The target is Stage V sporulation protein G from Clostridia.

Target sequence: MATLDIRITSMYPPGSQGGTRAYASATIDGCFAVRGIKVVEGGKDGLFVSMPSRKNQDGYKEVCFPVTAEFREQLYSGVLNAYHQALTMAQAPAAPQQAAPEQEATGQQMAGM

Starting nanobody (VHH), numbered sequentially along the chain: EVQLLESGGGEVQPGGSLRLSCAASGFLIIFLSISWYRQAPGKQREWVSTISFKGSTSYAESVKGRFTISRDNAKNTLYLQMSSLRAEDTAVYYCARRRFGYHPSSSDEEYYVWGQGTLVTVKP

Modelled complex:
Amino acid sequence: MATLDIRITSMYPPGSQGGTRAYASATIDGCFAVRGIKVVEGGKDGLFVSMPSRKNQDGYKEVCFPVTAEFREQLYSGVLNAYHQALTMAQAPAAPQQAAPEQEATGQQMAGM
Amino acid sequence: EVQLLESGGGEVQPGGSLRLSCAASGFLIIFLSISWYRQAPGKQREWVSTISFKGSTSYAESVKGRFTISRDNAKNTLYLQMSSLRAEDTAVYYCARRRFGYHPSSSDEEYYVWGQGTLVTVKP
Repeated sequence: MATLDIRITSMYPPGSQGGTRAYASATIDGCFAVRGIKVVEGGKDGLFVSMPSRKNQDGYKEVCFPVTAEFREQLYSGVLNAYHQALTMAQAPAAPQQAAPEQEATGQQMAGM
Repeated sequence: EVQLLESGGGEVQPGGSLRLSCAASGFLIIFLSISWYRQAPGKQREWVSTISFKGSTSYAESVKGRFTISRDNAKNTLYLQMSSLRAEDTAVYYCARRRFGYHPSSSDEEYYVWGQGTLVTVKP
């Protein structure tokens, strides 16, 4: 059983990004990181997790993914648990924030590219 | 470790009521559709009821109006309130949800996480 550190890196209102509800990253055993994991609306079965993929001549293919059922359940449940925690924090009545944060998000990333 | 554990079964007289519980561990039920199934002796397992991840509910015709599916997301627990029970409701009751990553066209038994079941006996 692997040690997972999973972080939600962005969240979107339902429907605003074509079914994508969130992006996440996972660090596995403190030593291997995966970025670009998505939480996606899955129709009648619920939300599901989509691993990073790229388009080839045969269509989209995941570039990394769990190969055992046990790890797939661990990783995907972990991503959805992290998403739930992030939603719960975003819905909490305003804890007035105490932020400390001089340097968060000055907002200027793309510097005019 | 993903698990589902049913409880609340027992013996009951016709017309009686029972409430079944299914405690989930290792995953959260809030984002998933989750279902009750039952299997009477000598019969195939049959679908009873589903609550979708959005909260909508559906029921097999044989239990509609008598059974109510619900969940408590804070307790991560699924429920089945059964009333007006009949002898034909005697069965082992299971909760189940689909496994991640499996395609729906394959065998249903391989695509679900199942609990161990709880026996409901309605005396004739």

All structures and outcomes here are predictions from a model, and none has been tested by experiment.

## Variant 1

F27L/S33T/F100Y/G101D scores below the starting design, which remains the baseline. In that design, binder F100 in CDR3 rests against target R72, E73, Y76 and L80, while binder S33 in CDR1 hydrogen-bonds to the backbone of target K44 and D45. The variant cannot be placed reliably on the target. Disturbing either site could be responsible, but the four mutations cannot be separated.

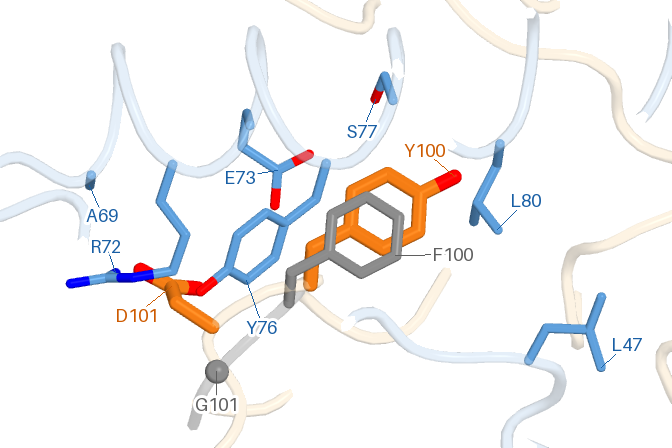
F100Y and G101D overlaid on the baseline pose near target R72, E73, Y76 and L80, with old side chains gray, new ones orange and target residues blue. Each close-up shows one of several predicted models, with close polar atoms joined by dashes; the text follows the consensus of the predictions, so the two can differ.

## Variant 2

L28V/Y112F is expected to be a stronger binder and becomes the baseline. Binder L28 lies against target N81 and H84; the shorter valine keeps the H84 contact and makes a backbone hydrogen bond to N81. Binder position 112 has no stable contact either way. Elsewhere, binder G26 also bonds to target N81, and binder R99 and F100 pick up target E73 and S77, respectively, while binder I30 loosens from H84. The loops may sit better along the helix, though neither mutation is tested alone.

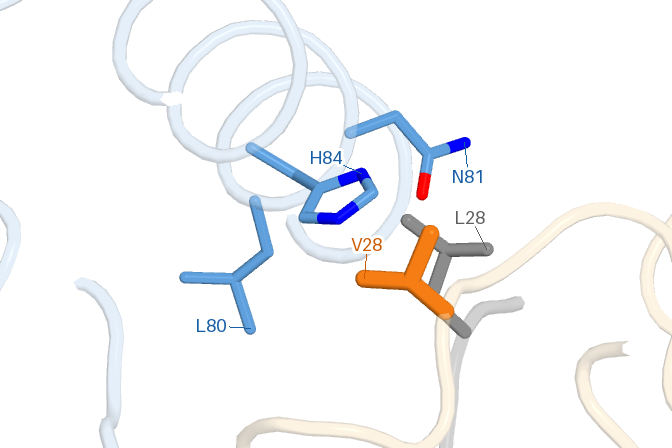
L28V beside target L80, N81 and H84.

## Variant 3

With L32N/F53Y/F100I/G101D, predicted binding is much weaker. In the baseline, binder L32 grazes the target's D45–L47 loop and L80, binder F53 in CDR2 lies on target G46, and binder F100 covers the helix. No dependable pose emerges for the variant. A polar residue at 32 and the loss of the ring at 100 could both cost hydrophobic packing.

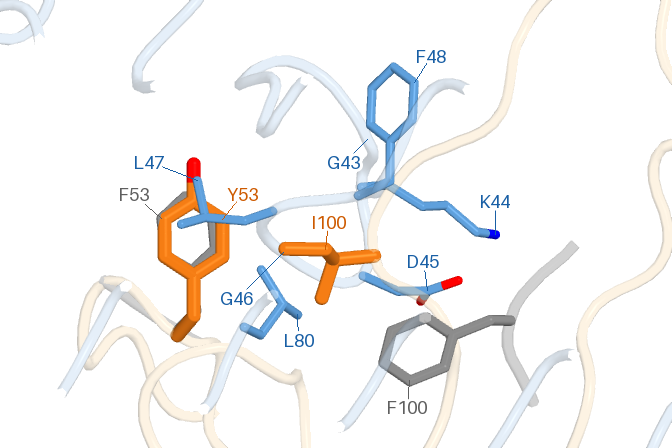
F100I and F53Y overlaid on the baseline pose, with target G43 through F48 and L80.

## Variant 4

F53R/E109P scores about level with the baseline and is not kept. Where the phenylalanine lies on target G46, binder R53 also reaches target L47 and forms a salt bridge with E41. It comes close to the positive target R21, however, and that repulsion may offset the gain. Binder F31 gains contact with target L80, and binder position 109 stays off the interface.

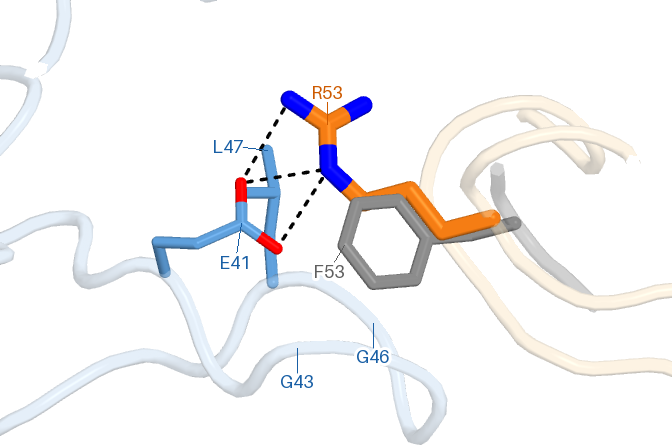
F53R with target E41, G43, G46 and L47.

## Variant 5

S33G/F53S/F100I/S106D is expected to be a weaker binder. Binder G33 loses the backbone hydrogen bond to target D45, and binder S53 only skims the same loop. Binder I100 keeps target Y76, S77 and L80 and reaches F48 and V49, but gives up R72 and E73. A new salt bridge from binder D106 to target R72 and a contact from binder V113 to target E73 apparently do not make up for these losses.

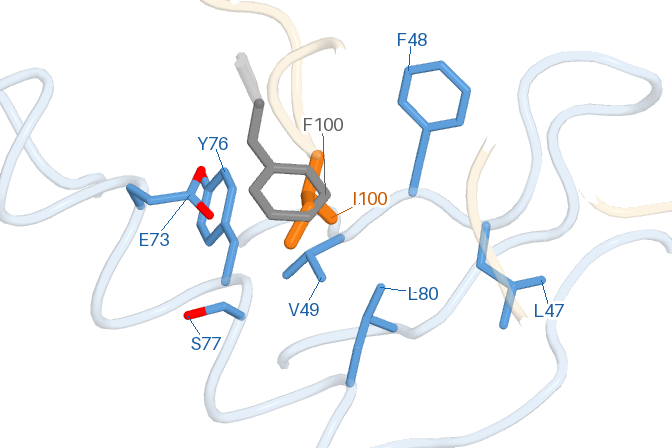
F100I among target F48, V49, E73, Y76, S77 and L80.

## Variant 6

S105G/S107T/D108S scores below the baseline. None of these CDR3 positions holds a lasting contact with the target before or after mutation, so the contacts do not explain the drop. An effect on the loop's shape or flexibility is possible.

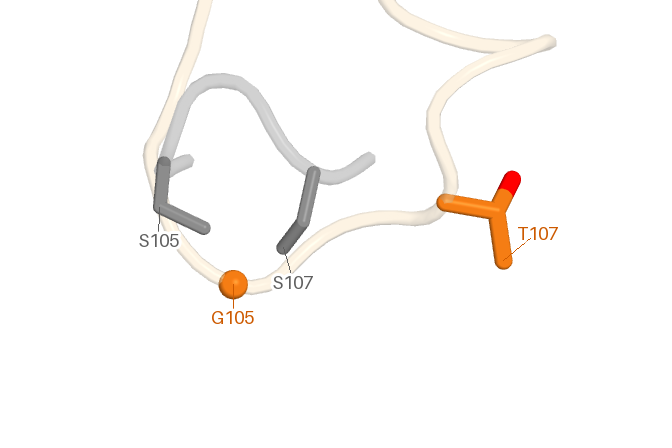
S105G and S107T, with the old binder overlaid on the new pose and no target residue near enough to draw.

## Variant 7

For L32F/R99S, predicted binding is much weaker, and the model finds no convincing placement. Binder L32 only brushes the target loop and L80 in the baseline, and a bulkier ring may not fit there. Binder R99 lies against target E73, so serine removes a long, positive side chain from beside an acidic one. Either change could account for the result.

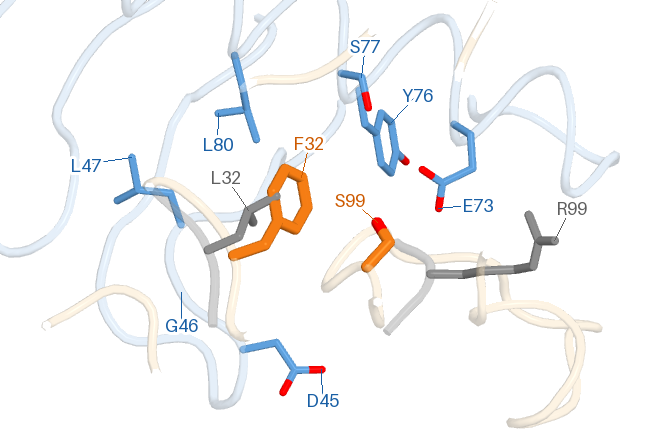
L32F and R99S with target D45, G46, L47, E73 and L80.

## Variant 8

I30G/F53R/H103S/E109P scores above the baseline, and all four mutations are carried forward. Binder R53 again forms a salt bridge with target E41 and lies along G46 and L47, now in a shifted pose without the close approach to R21. Binder G30, S103 and P109 make no stable contacts. Binder F31 trades target L87 for L80, binder V28 loses its hydrogen bond to target N81, and binder R99 leaves target E73.

Since F53R/E109P is neutral in variant 4, the difference lies with I30G, H103S or both, perhaps because they allow a pose that suits the arginine.

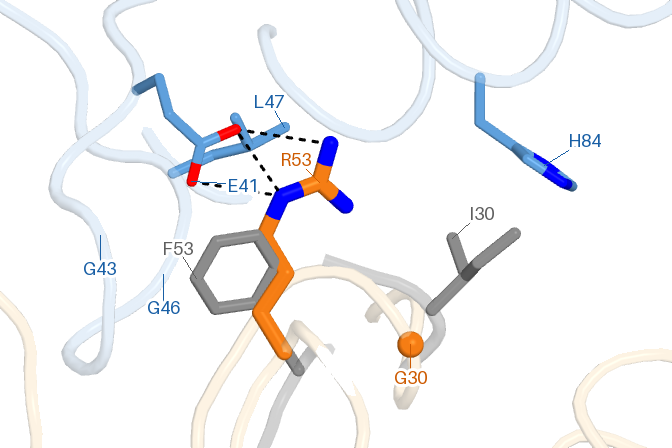
F53R and I30G with target E41, G46, L47 and H84.

## Variant 9

L32T/G101Q/V113K is expected to be a much weaker binder than the new baseline. Binder L32, G101 and V113 make only glancing contacts, with the target's D45–L47 loop, R72 and E73, respectively, yet the variant has no reliable pose. Such light contacts explain little. These positions may matter more for shaping the binder's own loops.

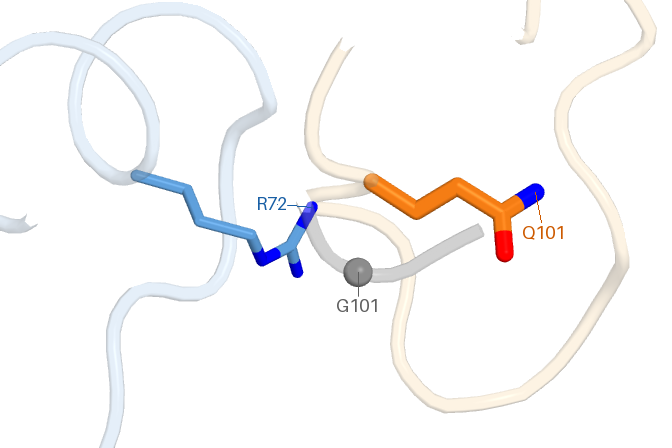
G101Q overlaid on the baseline pose beside target R72.

## Variant 10

F27Y/R53I/R97Y/G101A scores far below the baseline, with an uncertain placement. The mutations remove the salt bridges from binder R53 to target E41 and from binder R97 to target E73, whereas binder F27 and G101 touch the helix only lightly. Lost charge pairing on both the target's strand and its helix is a plausible cause, though it is not isolated.

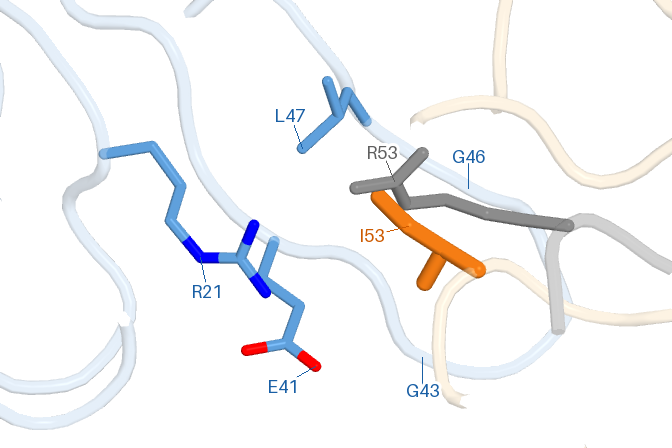
R53I with target R21, E41, G46 and L47.

## Variant 11

With V28T/L32D/P104M, predicted binding is far weaker, and no trustworthy pose is found. In the baseline, binder V28 rests on target H84, and binder L32 and P104 both skim target D45. An aspartate at 32 would put a negative charge near that acidic residue while removing a hydrophobic side chain. This may contribute, alongside the other two mutations.

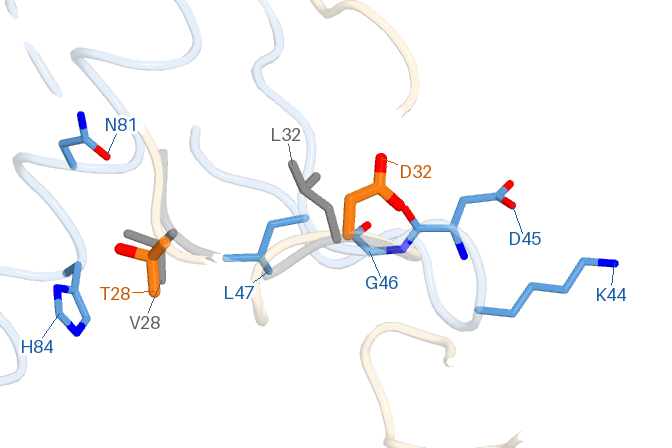
L32D and V28T overlaid on the baseline pose, with target K44 through L47, N81 and H84.

## Variant 12

S52D/F100E is expected to be a far weaker binder, and the model cannot settle on a complex. Binder S52 only grazes target K44, but binder F100 spreads over target R72, E73, Y76, S77 and L80. Glutamate is a poor match for the nonpolar surfaces of Y76 and L80 and shares the charge of E73, which makes F100E the likelier cause.

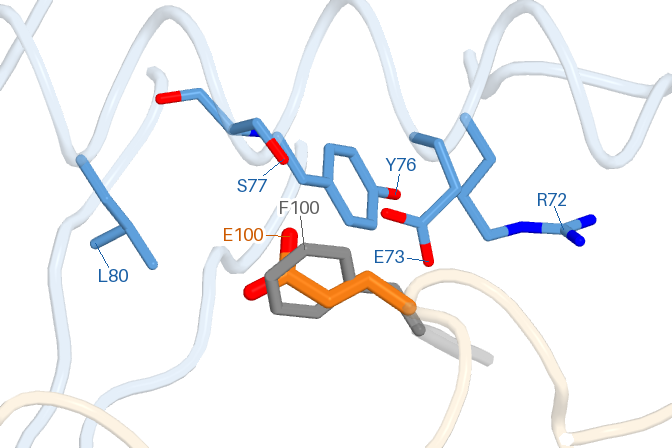
F100E overlaid on the baseline pose against target R72, E73, Y76, S77 and L80.

## Variant 13

V28S/R97N scores far below the baseline and yields no dependable pose. Serine offers less surface than binder V28 for packing against target H84, and neutral asparagine cannot replace the salt bridge from binder R97 to target E73. As in variant 10, losing R97 accompanies a large drop, but again another position changes with it.

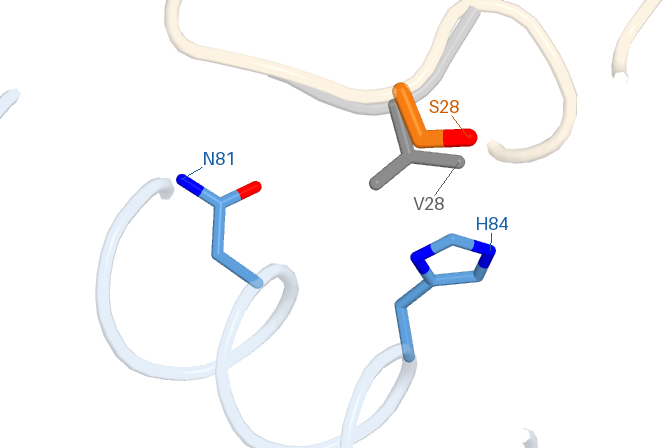
V28S overlaid on the baseline pose beside target N81 and H84.

## Variant 14

For F31T/L32Y/F100I/P104A, predicted binding is much weaker, and the binder's position is unresolved. In the baseline, binder F31 links two parts of the target: it makes a backbone hydrogen bond with L47 and nestles among L47, L80, Y83 and H84. Threonine is probably too small to fill that space. With the ring of binder F100 also gone and L32 enlarged, no one mutation can be blamed.

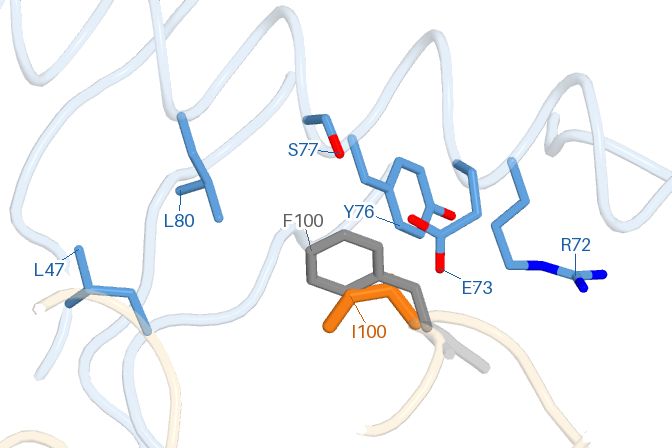
F100I overlaid on the baseline pose, with target L47, R72, E73, Y76 and L80.

## Variant 15

F100I/Y102E/S103H is expected to be a much weaker binder, with no credible pose. Binder Y102 only brushes target A69 and R72, and S103H restores the starting residue at a position without stable contacts. Replacing binder F100, whose flat ring lies broadly across the helix, seems the most likely source of the loss.

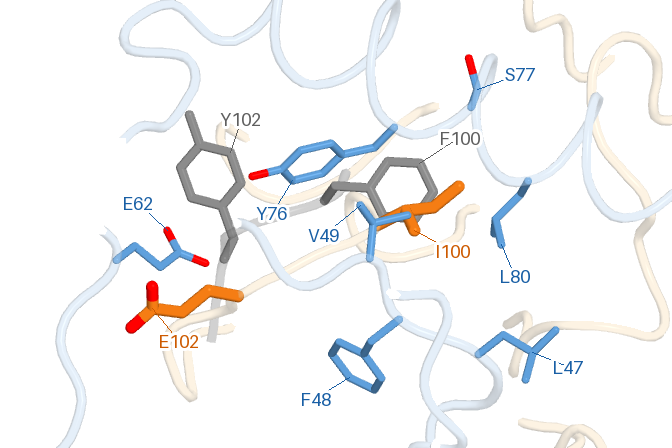
F100I and Y102E with target F48, V49, E62, Y76 and L80.

## Variant 16

With Y102E/S105G/Y111S, predicted binding is stronger, and this variant becomes the baseline. None of the new side chains holds a steady contact, and the light touch of binder Y102 on target A69 and R72 disappears. The pose shifts, however: binder R98 recovers the packing and salt bridge with target D45 seen in the starting design, and binder P104 meets target K44.

The benefit therefore appears indirect. Y102E and S105G each also occur in a lower-scoring variant, so neither guarantees a gain.

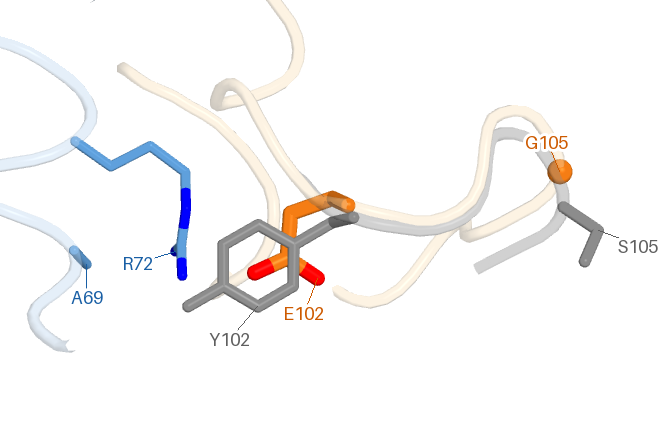
Y102E and S105G with target A69 and R72.

## Variant 17

R53F/F100I scores far below the new baseline. Binder F53 lies on target D45 and G46 but lacks the arginine's salt bridge to E41 and its contact with L47. Binder I100 keeps the backbone hydrogen bond to target E73 and still meets Y76 and S77, but no longer covers R72 or L80. Binder V2 gains contact with target E73 and binder E102 pairs with target R72, apparently too little to compensate.

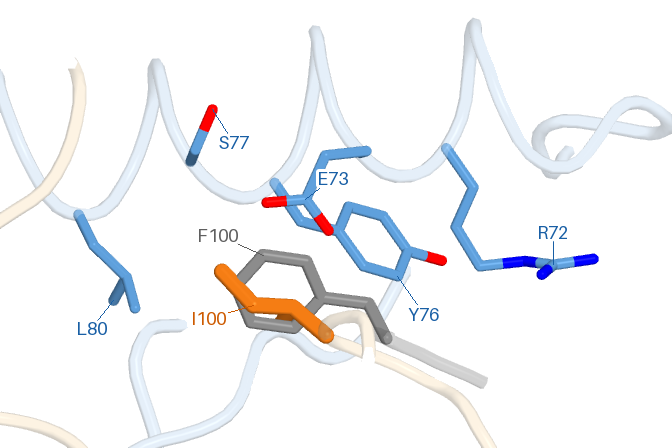
F100I beside target R72, E73, Y76, S77 and L80.

## Variant 18

F27Q/S33N is expected to be a far weaker binder and cannot be positioned with confidence. Binder S33 sits against target D45, joined to it backbone to backbone, and a larger asparagine may crowd this close approach. Binder F27 only skims target S77 and N81, but its ring could help support CDR1.

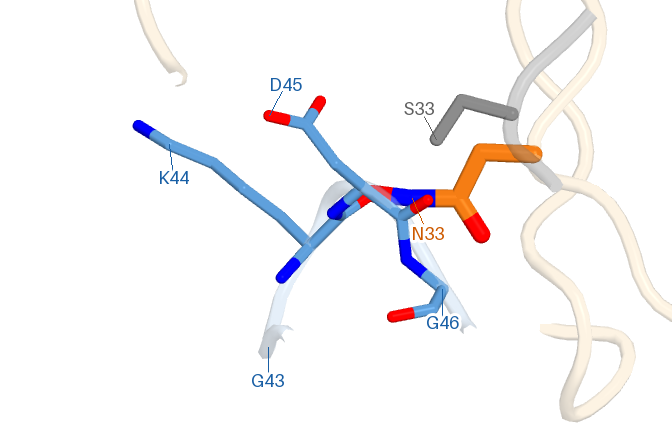
S33N beside target G43, K44, D45 and G46.

## Variant 19

With S33G/R53S/G105Y, predicted binding is much weaker. Binder G33 loses the backbone hydrogen bond to target D45, as in variant 5. Binder S53 hydrogen-bonds to the backbone of target G46 but gives up the E41 salt bridge, and binder Y105 finds no stable partner. Although binder K54 gains target G43, binder R98 and P104 release target D45 and K44. The hold on this whole loop seems to loosen.

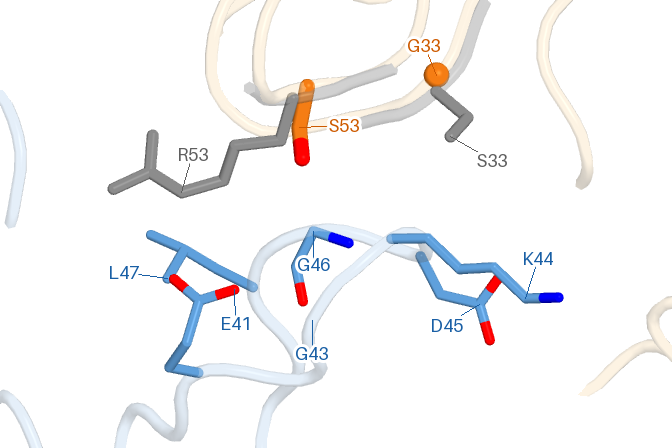
R53S and S33G with target E41 and G43 through L47.

## Final design

Variant 16 is the best design overall and scores far above the start. It carries L28V/I30G/F53R/Y102E/H103S/S105G/E109P/Y111S/Y112F, and its interface is predicted with confidence.

Final sequence: EVQLLESGGGEVQPGGSLRLSCAASGFVIGFLSISWYRQAPGKQREWVSTISRKGSTSYAESVKGRFTISRDNAKNTLYLQMSSLRAEDTAVYYCARRRFGESPGSSDPESFVWGQGTLVTVKP

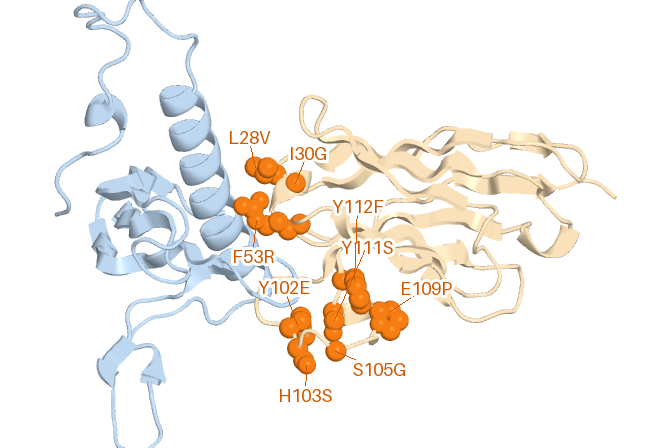
The whole final complex, with the target pale blue, the binder pale orange and side chains that differ from the start as orange spheres.

The predictions favor a binder that spans the target's R72–H84 helical face and its K44–L47 loop. Two binder phenylalanines supply the main hydrophobic packing: F31 among target L47, L80, Y83 and H84, and F100 across target Y76, L80 and their neighbors. Around them, binder arginines meet acidic target residues, R53 with E41, R97 with E73 and R98 with D45. Compact binder residues complete the fit, with V28 on target H84, P104 on target K44, and the backbones of G26 and S33 bonded to target N81 and D45.

The predictions disfavor replacing those rings or arginines, putting a polar residue at binder position 28, or exchanging S33 for glycine or something larger. They also favor keeping binder F27, L32 and G101: despite their light contacts, every variant that changes one lacks a reliable pose. These preferences are inferred from combined mutations, so individual contributions remain uncertain. The most room for change appears to lie in binder loop positions with little or no target contact, where mutations can help or hurt, and the favored combinations leave the aromatic packing in place while adding hydrogen bonds or salt bridges nearby.